The target was mannose-6-phosphate isomerase from Catellatospora.

Target sequence: MVTTAPATADRLLLVSVVAAGEWMVELAETVMIRPGQRHWFDDGTLHVQSPGGALRTVRGVGFHRCV

Starting minibinder sequence: SLEIFALDVDSLTPEQLRPPIRFYEHFFEASRREYEDPEEIRRARRSSRIRLRNIGKVIDVARENVDSEEMEELIDRLEDVYDRIEELYEELSQ

Predicted structure:
């Protein structure tokens, strides 16, 4: 499975689908990422971490190969 | 490299909406098939419910940002795919 480099959001973001290499991944739920939160996709799971360290995870449930 | 298809909630654009819309349209077309195994039916039903919830959230955010005819047309496309998935969900629930 594919891993993204961590990024810090600087805008309010809504995420329902992640592109990872040749894969498109549907999340188990739509995620709101707020400014200041770090986020990365690892092992089929979206991670969102607040500045204080609190971590939220959302699993991928639908995997499709992009061509 | 990896990209998250993030929608900028406060400044949503048609270009941000197109990729998820195309993904959901493609995924629906790929999921149209005959399901015979009860476990496949259960999984397909659960997946459809999750998808409806996700698309519904995207529609809600997009409607709060409608500022052009192009955005209206994209929202209509998204609502159309939502309706089609809802039909599939109902079929799988019988």
């Amino acid at each position: 499975m594919v891993t993204t480099a961590p990024a810090t959001a600087d805008r309010l973001l809504l995420v329902s689908v992640v592109a990872a290499g040749e894969w498109m991944v549907e999340l188990a739920e739509t995620v709101m990422i707020r400014p200041g939160q770090r986020h990365w996709f690892d092992d089929g799971t979206l991670h969102v971490q607040s500045p204080g360290g609190a971590l939220r995870t959302v699993r991928g449930v639908g995997f499709h190969r992009c061509v | 490299s990896l990209e998250i298809f993030a929608l900028d909630v406060d400044s949503l654009t048609p270009e941000q909406l197109r990729p998820p819309i195309r993904f959901y349209e493609h995924f629906f077309e790929a999921s149209r098939r005959e399901y015979e195994d009860p476990e496949e039916i259960r999984r397909a039903r659960r997946s459809s419910r999750i998808r409806l919830r996700n698309i519904g959230k995207v529609i809600d955010v997009a409607r709060e940002n409608v500022d052009s005819e192009e955005m209206e047309e994209l929202i209509d496309r998204l609502e159309d795919v939502y309706d089609r998935i809802e039909e599939l969900y109902e079929e799988l629930s019988q």

All structures and effects described here came from computational prediction, and none was measured in an experiment.

Round 1 made the substitution I50->Y in the binder's second helix, and predicted binding was far weaker. I50 had rested against target A28, whereas the tyrosine variant could not be placed reliably on the target. The larger, stiffer ring may have fitted this spot poorly.

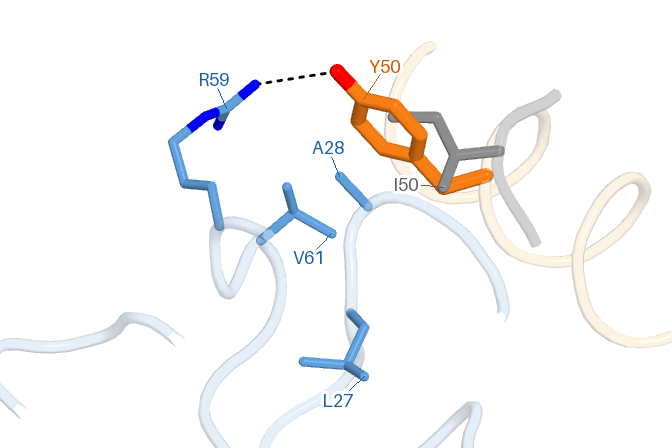
I50->Y near target L27, A28, R59 and V61, with the old side chain gray, the new one orange and target residues blue. In every panel, a dashed line is a polar contact in that particular model; the discussion ignores those that don't recur across predictions.

Round 2 combined A6->K with I50->Y and came out far behind in the prediction. A6, in the loop after the binder's strand, had touched target L13, but the variant had no dependable binding position. Since I50->Y alone had done similar damage, this said little about the lysine.

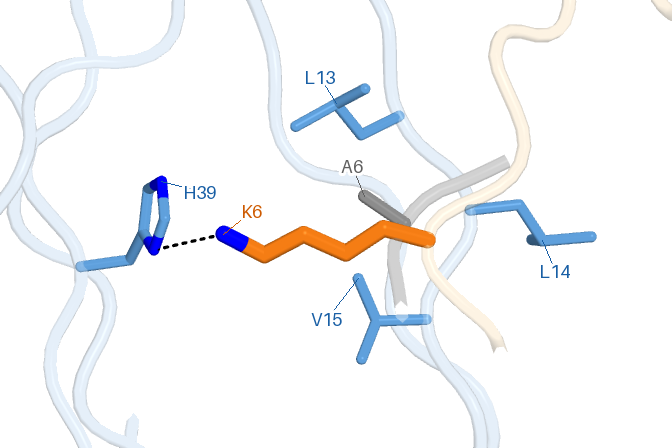
A6->K beside target L13, L14, V15 and H39.

In round 3, E3->L in the binder's strand gave a poorer predicted binder. Leucine kept the backbone hydrogen bond to target A19, but binder F5 lost its packing on A19, and binder Y24 its packing on target V17. The added hydrophobic side chain found no packing partner of its own.

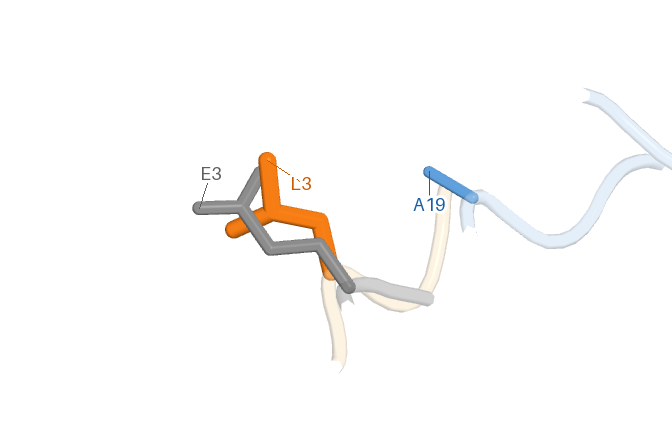
E3->L next to target A19.

Round 4 tried D10->Y, which made the design much less likely to bind, by the model. This loop aspartate had only grazed target L12, and with tyrosine the complex became uncertain. So marginal a contact did not explain so large a loss.

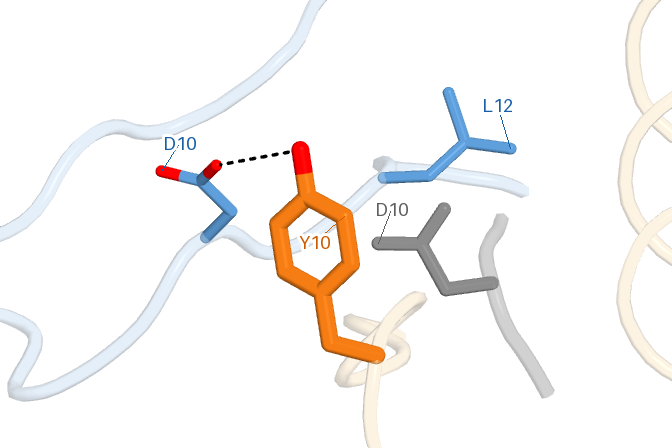
Binder D10->Y near target D10 and L12.

Round 5 paired A6->Y with L7->K, and the variant was predicted to bind far more weakly. Binder A6 had contacted target L13, while L7 had packed against target L14 and formed a backbone hydrogen bond with it. No convincing complex emerged. A charge beside L14 or a bulky ring beside L13 could each have been responsible.

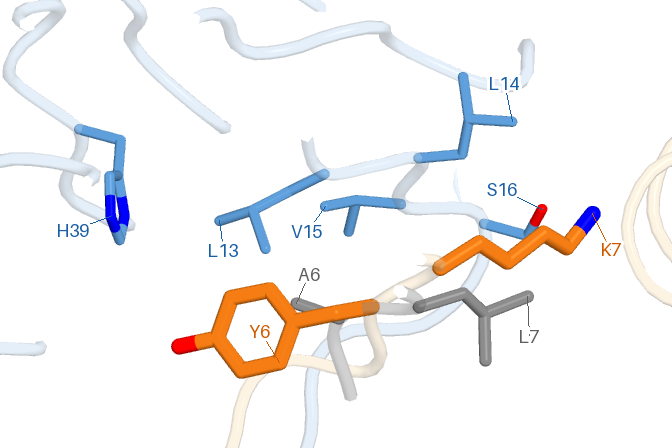
L7->K and A6->Y along target L13, L14, V15, S16 and H39.

With E3->D and L7->V in round 6, predicted binding was weaker. The backbone hydrogen bonds to target A19 and L14 survived, but the shorter valine no longer packed on L14. Binder I4 also lost target V18, while L2 picked up V18 and W40. Reduced hydrophobic contact at position 7 was a plausible cause, though the aspartate's share was unknown.

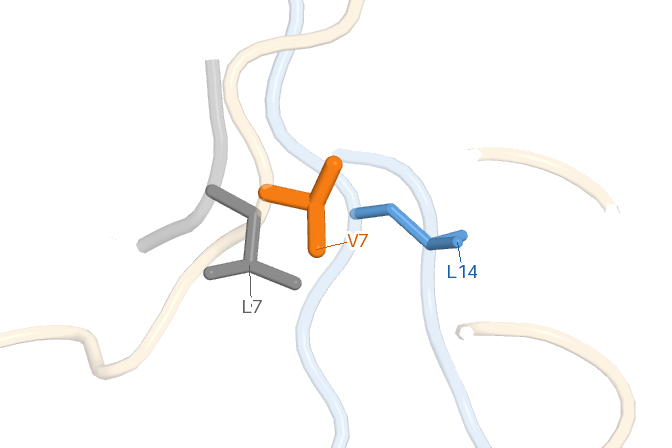
L7->V beside target L14.

Round 7 introduced F23->M in the binder's first helix and came out ahead in the prediction. Phenylalanine had packed on target V17, M24, E26 and H64. Methionine kept only the hydrophobic V17 and M24, and nearby binder F27 gained contact with E26. A slimmer, flexible side chain may have let the helix settle better against the target's strands. This variant became the parent sequence.

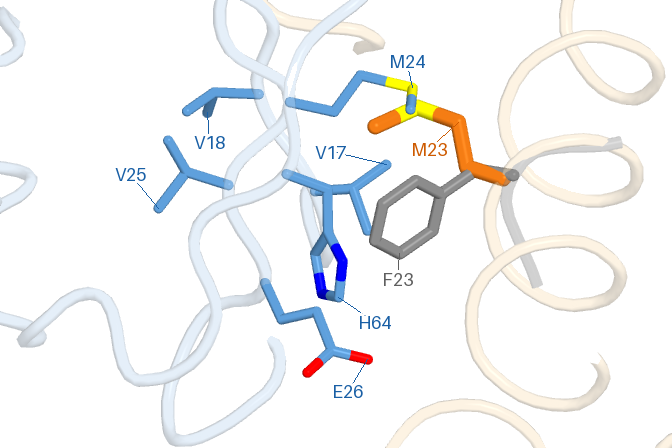
F23->M among target V17, V18, M24, V25, E26 and H64.

The substitutions N54->D and K57->G in round 8 produced a much poorer predicted binder. From the second helix, N54 had hydrogen-bonded to the backbone of target L27 and T30 and to the T30 side chain, and had packed on E29. Binder K57 had leaned on T30. The model could not settle on a placement for the variant. Aspartate lacks asparagine's hydrogen-bond donor and would bring negative charge near E29, while glycine removes a side chain and tends to destabilize helices, so either could have contributed.

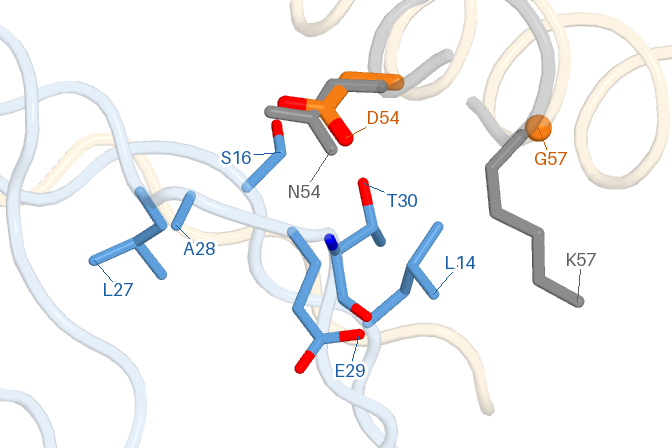
N54->D and K57->G laid onto the parent's pose, near target L27, A28, E29 and T30.

Round 9 tested M23->Y with N54->R, and predicted binding was again far weaker, with no trustworthy complex to inspect. Tyrosine put a ring back where methionine had packed on target V17 and M24. Arginine was probably too long to reproduce asparagine's hydrogen bonds to target L27 and T30, but the two effects could not be separated.

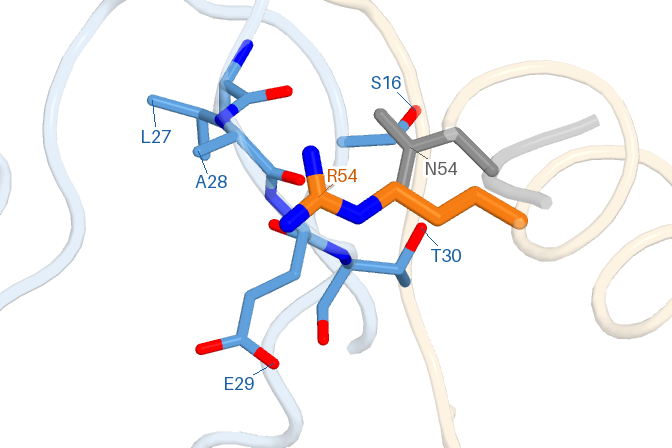
N54->R laid onto the parent's pose, near target S16, L27, A28, E29 and T30.

Round 10 applied I50->Y to the parent sequence carrying M23, and it came out far behind in the prediction. This time the complex was interpretable, and tyrosine touched target A28 and V61 just as isoleucine had. Binder I4 gained target H39 and F5 gained a backbone bond to V17, but binder V9 lost its packing on target L13, L14 and M32. The ring may have shifted the binder at the expense of distant contacts.

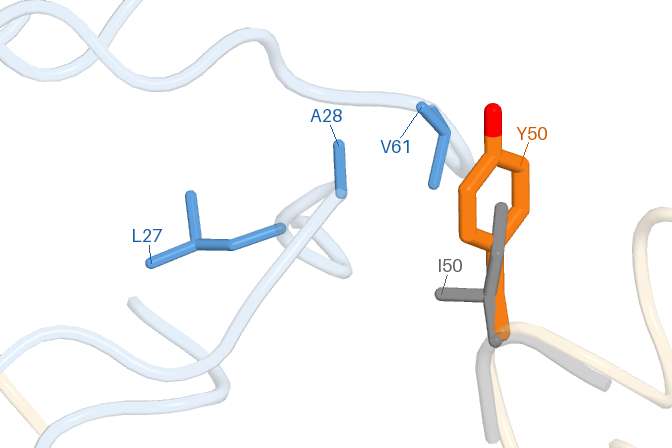
I50->Y beside target L27, A28 and V61.

In round 11, V9->A left the design less likely to bind, by the model. This loop valine had made a backbone hydrogen bond with target L12 and packed among L12, L13, L14 and M32. Alanine kept M32 but otherwise moved its bonding and packing to target R11, and binder F5 lost its packing on target V17. A methyl group appeared too small to hold the loop in this hydrophobic patch.

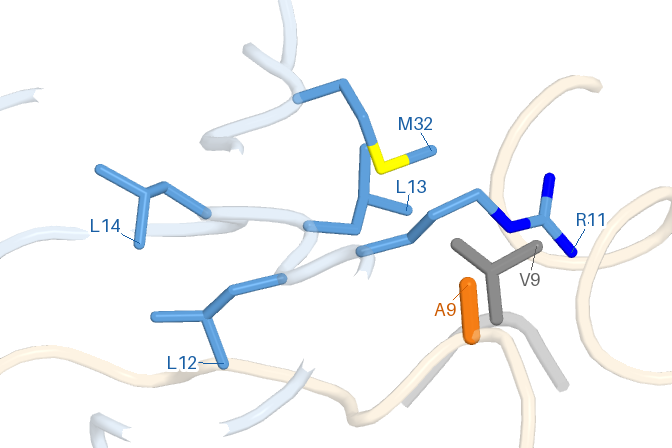
V9->A among target R11, L12, L13, L14 and M32.

Round 12 made A6->K by itself, and the variant was predicted to bind more tightly. Alanine had reached only target L13, whereas lysine also lay against V15 and H39, probably using the long hydrocarbon part of its side chain. Binder S1 gained a backbone hydrogen bond with target G21, and binder L2 met target V2 and T3. The result pointed to I50->Y as the problem in round 2, and K6 joined M23 in the parent sequence.

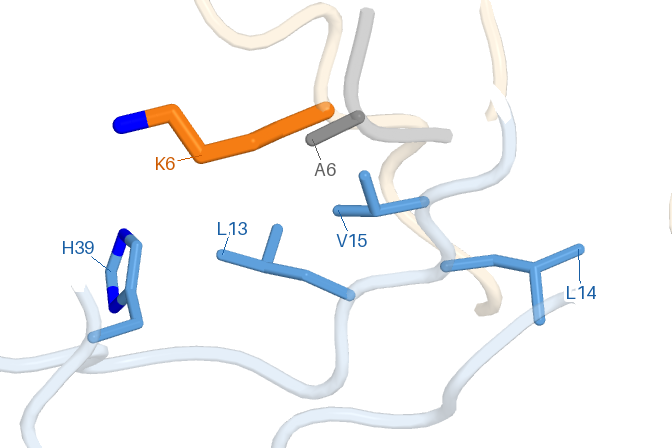
A6->K alongside target L13, L14, V15 and H39.

Round 13 combined F27->W with N54->E, giving a far poorer predicted binder whose position on the target was unclear. F27, on the first helix, had covered target V17, M24, E26 and H64, and tryptophan may have crowded that surface. Glutamate could not donate asparagine's hydrogen bonds to the target's L27 to T30 stretch. Every replacement of N54 had now fared badly, although always alongside another substitution.

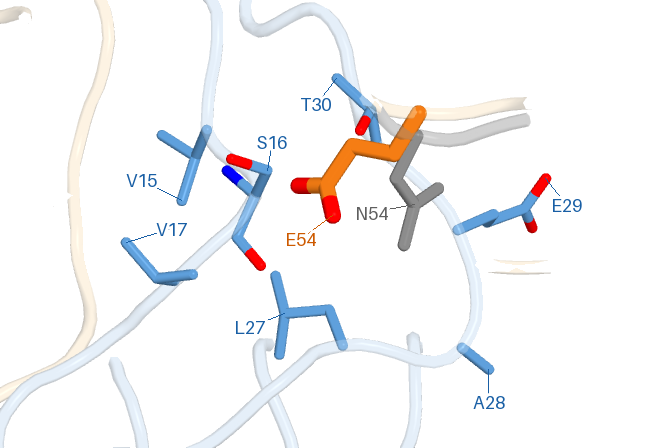
N54->E laid onto the parent's pose, near target S16, L27, A28, E29 and T30.

Round 14 tried I50->Y on the parent sequence carrying K6 and M23, and predicted binding was much weaker. Tyrosine only brushed target A28, where isoleucine had packed. Binder S1 lost its bond to target G21, and binder L2 lost target V2 and T4. As in round 10, the distant losses suggested that the ring disturbed how the whole binder sat.

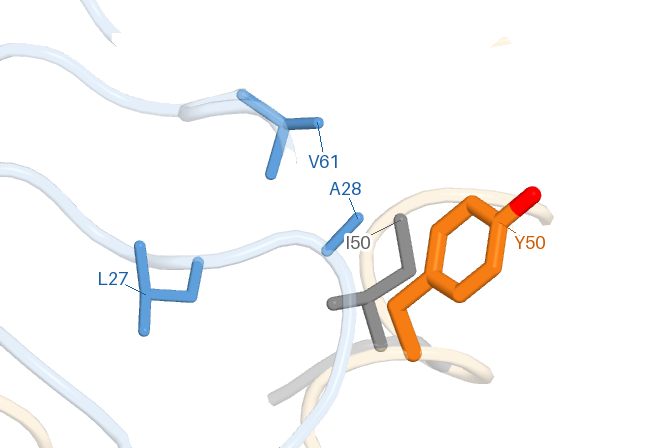
I50->Y near target L27, A28 and V61.

F5->H, in round 15, left predicted binding essentially unchanged. Phenylalanine, just past the binder's strand, had packed on target V17 and A19. Histidine kept V17 and added a backbone hydrogen bond to it, but lost A19, while binder K6 lost target V15 and H39. The gain and losses may have cancelled, and the parent sequence kept F5.

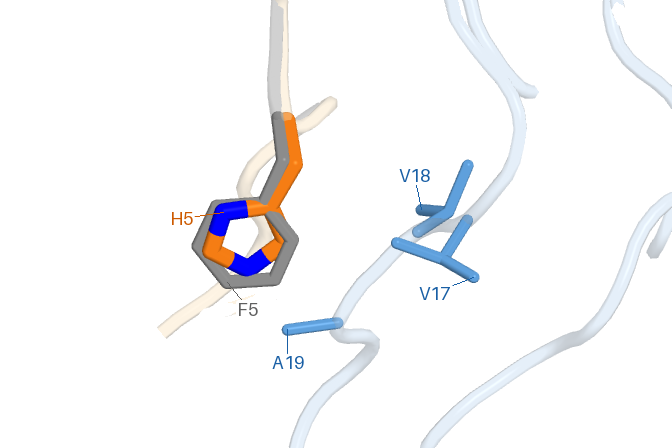
F5->H next to target V17, V18 and A19.

Round 16 made Y24->I in the first helix, and the design was predicted to bind far more weakly. Tyrosine had hydrogen-bonded to target S16 and packed on V17, but isoleucine made no lasting contact. Binder L2 and I4 also lost target F41, and I4 lost T4. Hydrophobicity alone seemed insufficient at a position where tyrosine had supplied both reach and a hydroxyl.

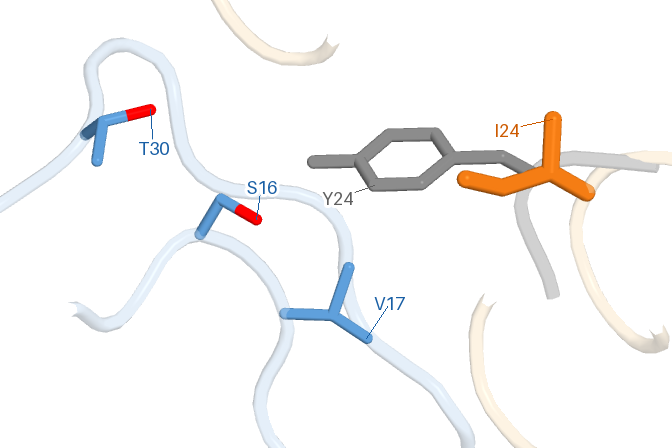
Y24->I near target S16, V17 and T30.

Round 17 paired E3->N with D10->V and gave a better predicted binder. Asparagine kept the backbone bond to target A19. Binder D10 had just skimmed target R11 and L12, and valine had no consistent target contact. Binder I4 gained target H39 and L46, and F5 gained a backbone bond to target V17, while contacts with target V2 and T4 faded. The benefit may have come indirectly, through better seating of the strand, and neither substitution could be credited alone. Both were kept.

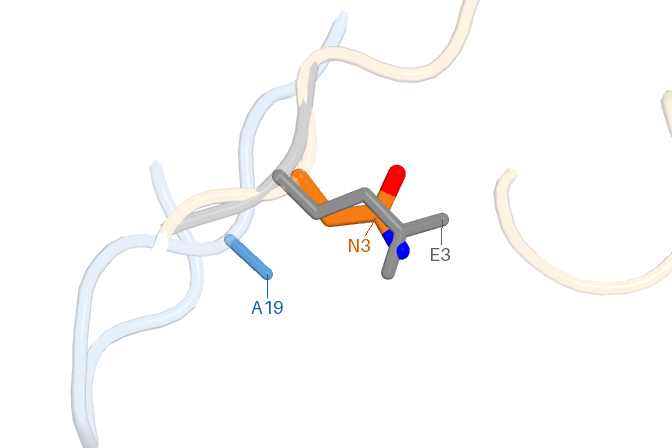
E3->N beside target A19.

That variant was the best design overall, carrying E3->N, A6->K, D10->V and F23->M. Its predicted binding was far stronger than that of the starting design, and its interface was modelled with confidence.

Final sequence: SLNIFKLDVVSLTPEQLRPPIRMYEHFFEASRREYEDPEEIRRARRSSRIRLRNIGKVIDVARENVDSEEMEELIDRLEDVYDRIEELYEELSQ

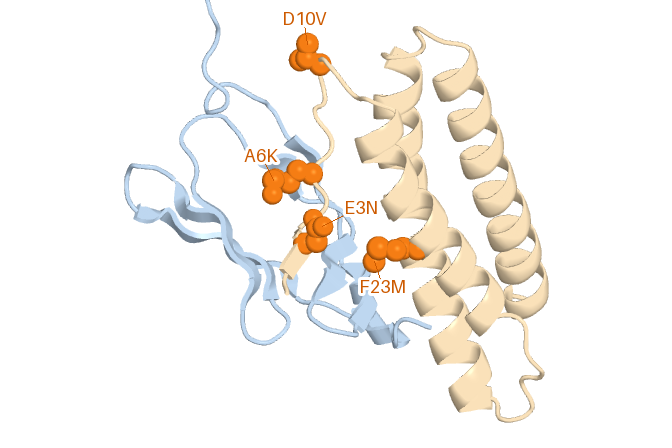
The whole final complex, with the target pale blue, the binder pale orange and side chains that differ from the start as orange spheres.

The predictions favored a binder that ran an extended segment along the target, with backbone hydrogen bonds from binder positions 1, 3, 5, 7 and 9 to target G21, A19, V17, L14 and L12. Hydrophobic side chains supported this pairing, with binder I4 against target V15, V18, H39, W40, F41 and L46, and binder V9 against L12, L13 and M32. Lysine suited position 6, where it reached target V15 and H39, and binder D8 formed a salt bridge with target R11. Position 5 accepted either phenylalanine or histidine.

On the first helix, the model preferred flexible methionine at position 23 over target V17 and M24, and tyrosine at 24 to reach target S16, with binder F27 packed alongside. On the second, it favored isoleucine at 50 against target A28 and retained the salt bridge from binder R51 to target E26. Asparagine at 54, hydrogen-bonded to target L27 and T30, looked worth preserving, though it was never changed in isolation.

The clearest substitutions to avoid, by these predictions, were tyrosine at 50 or 10, isoleucine at 24, alanine at 9 and leucine at 3. Charged residues at 54, tryptophan at 27 and replacements for L7 were also suspect, on the less certain evidence of paired substitutions.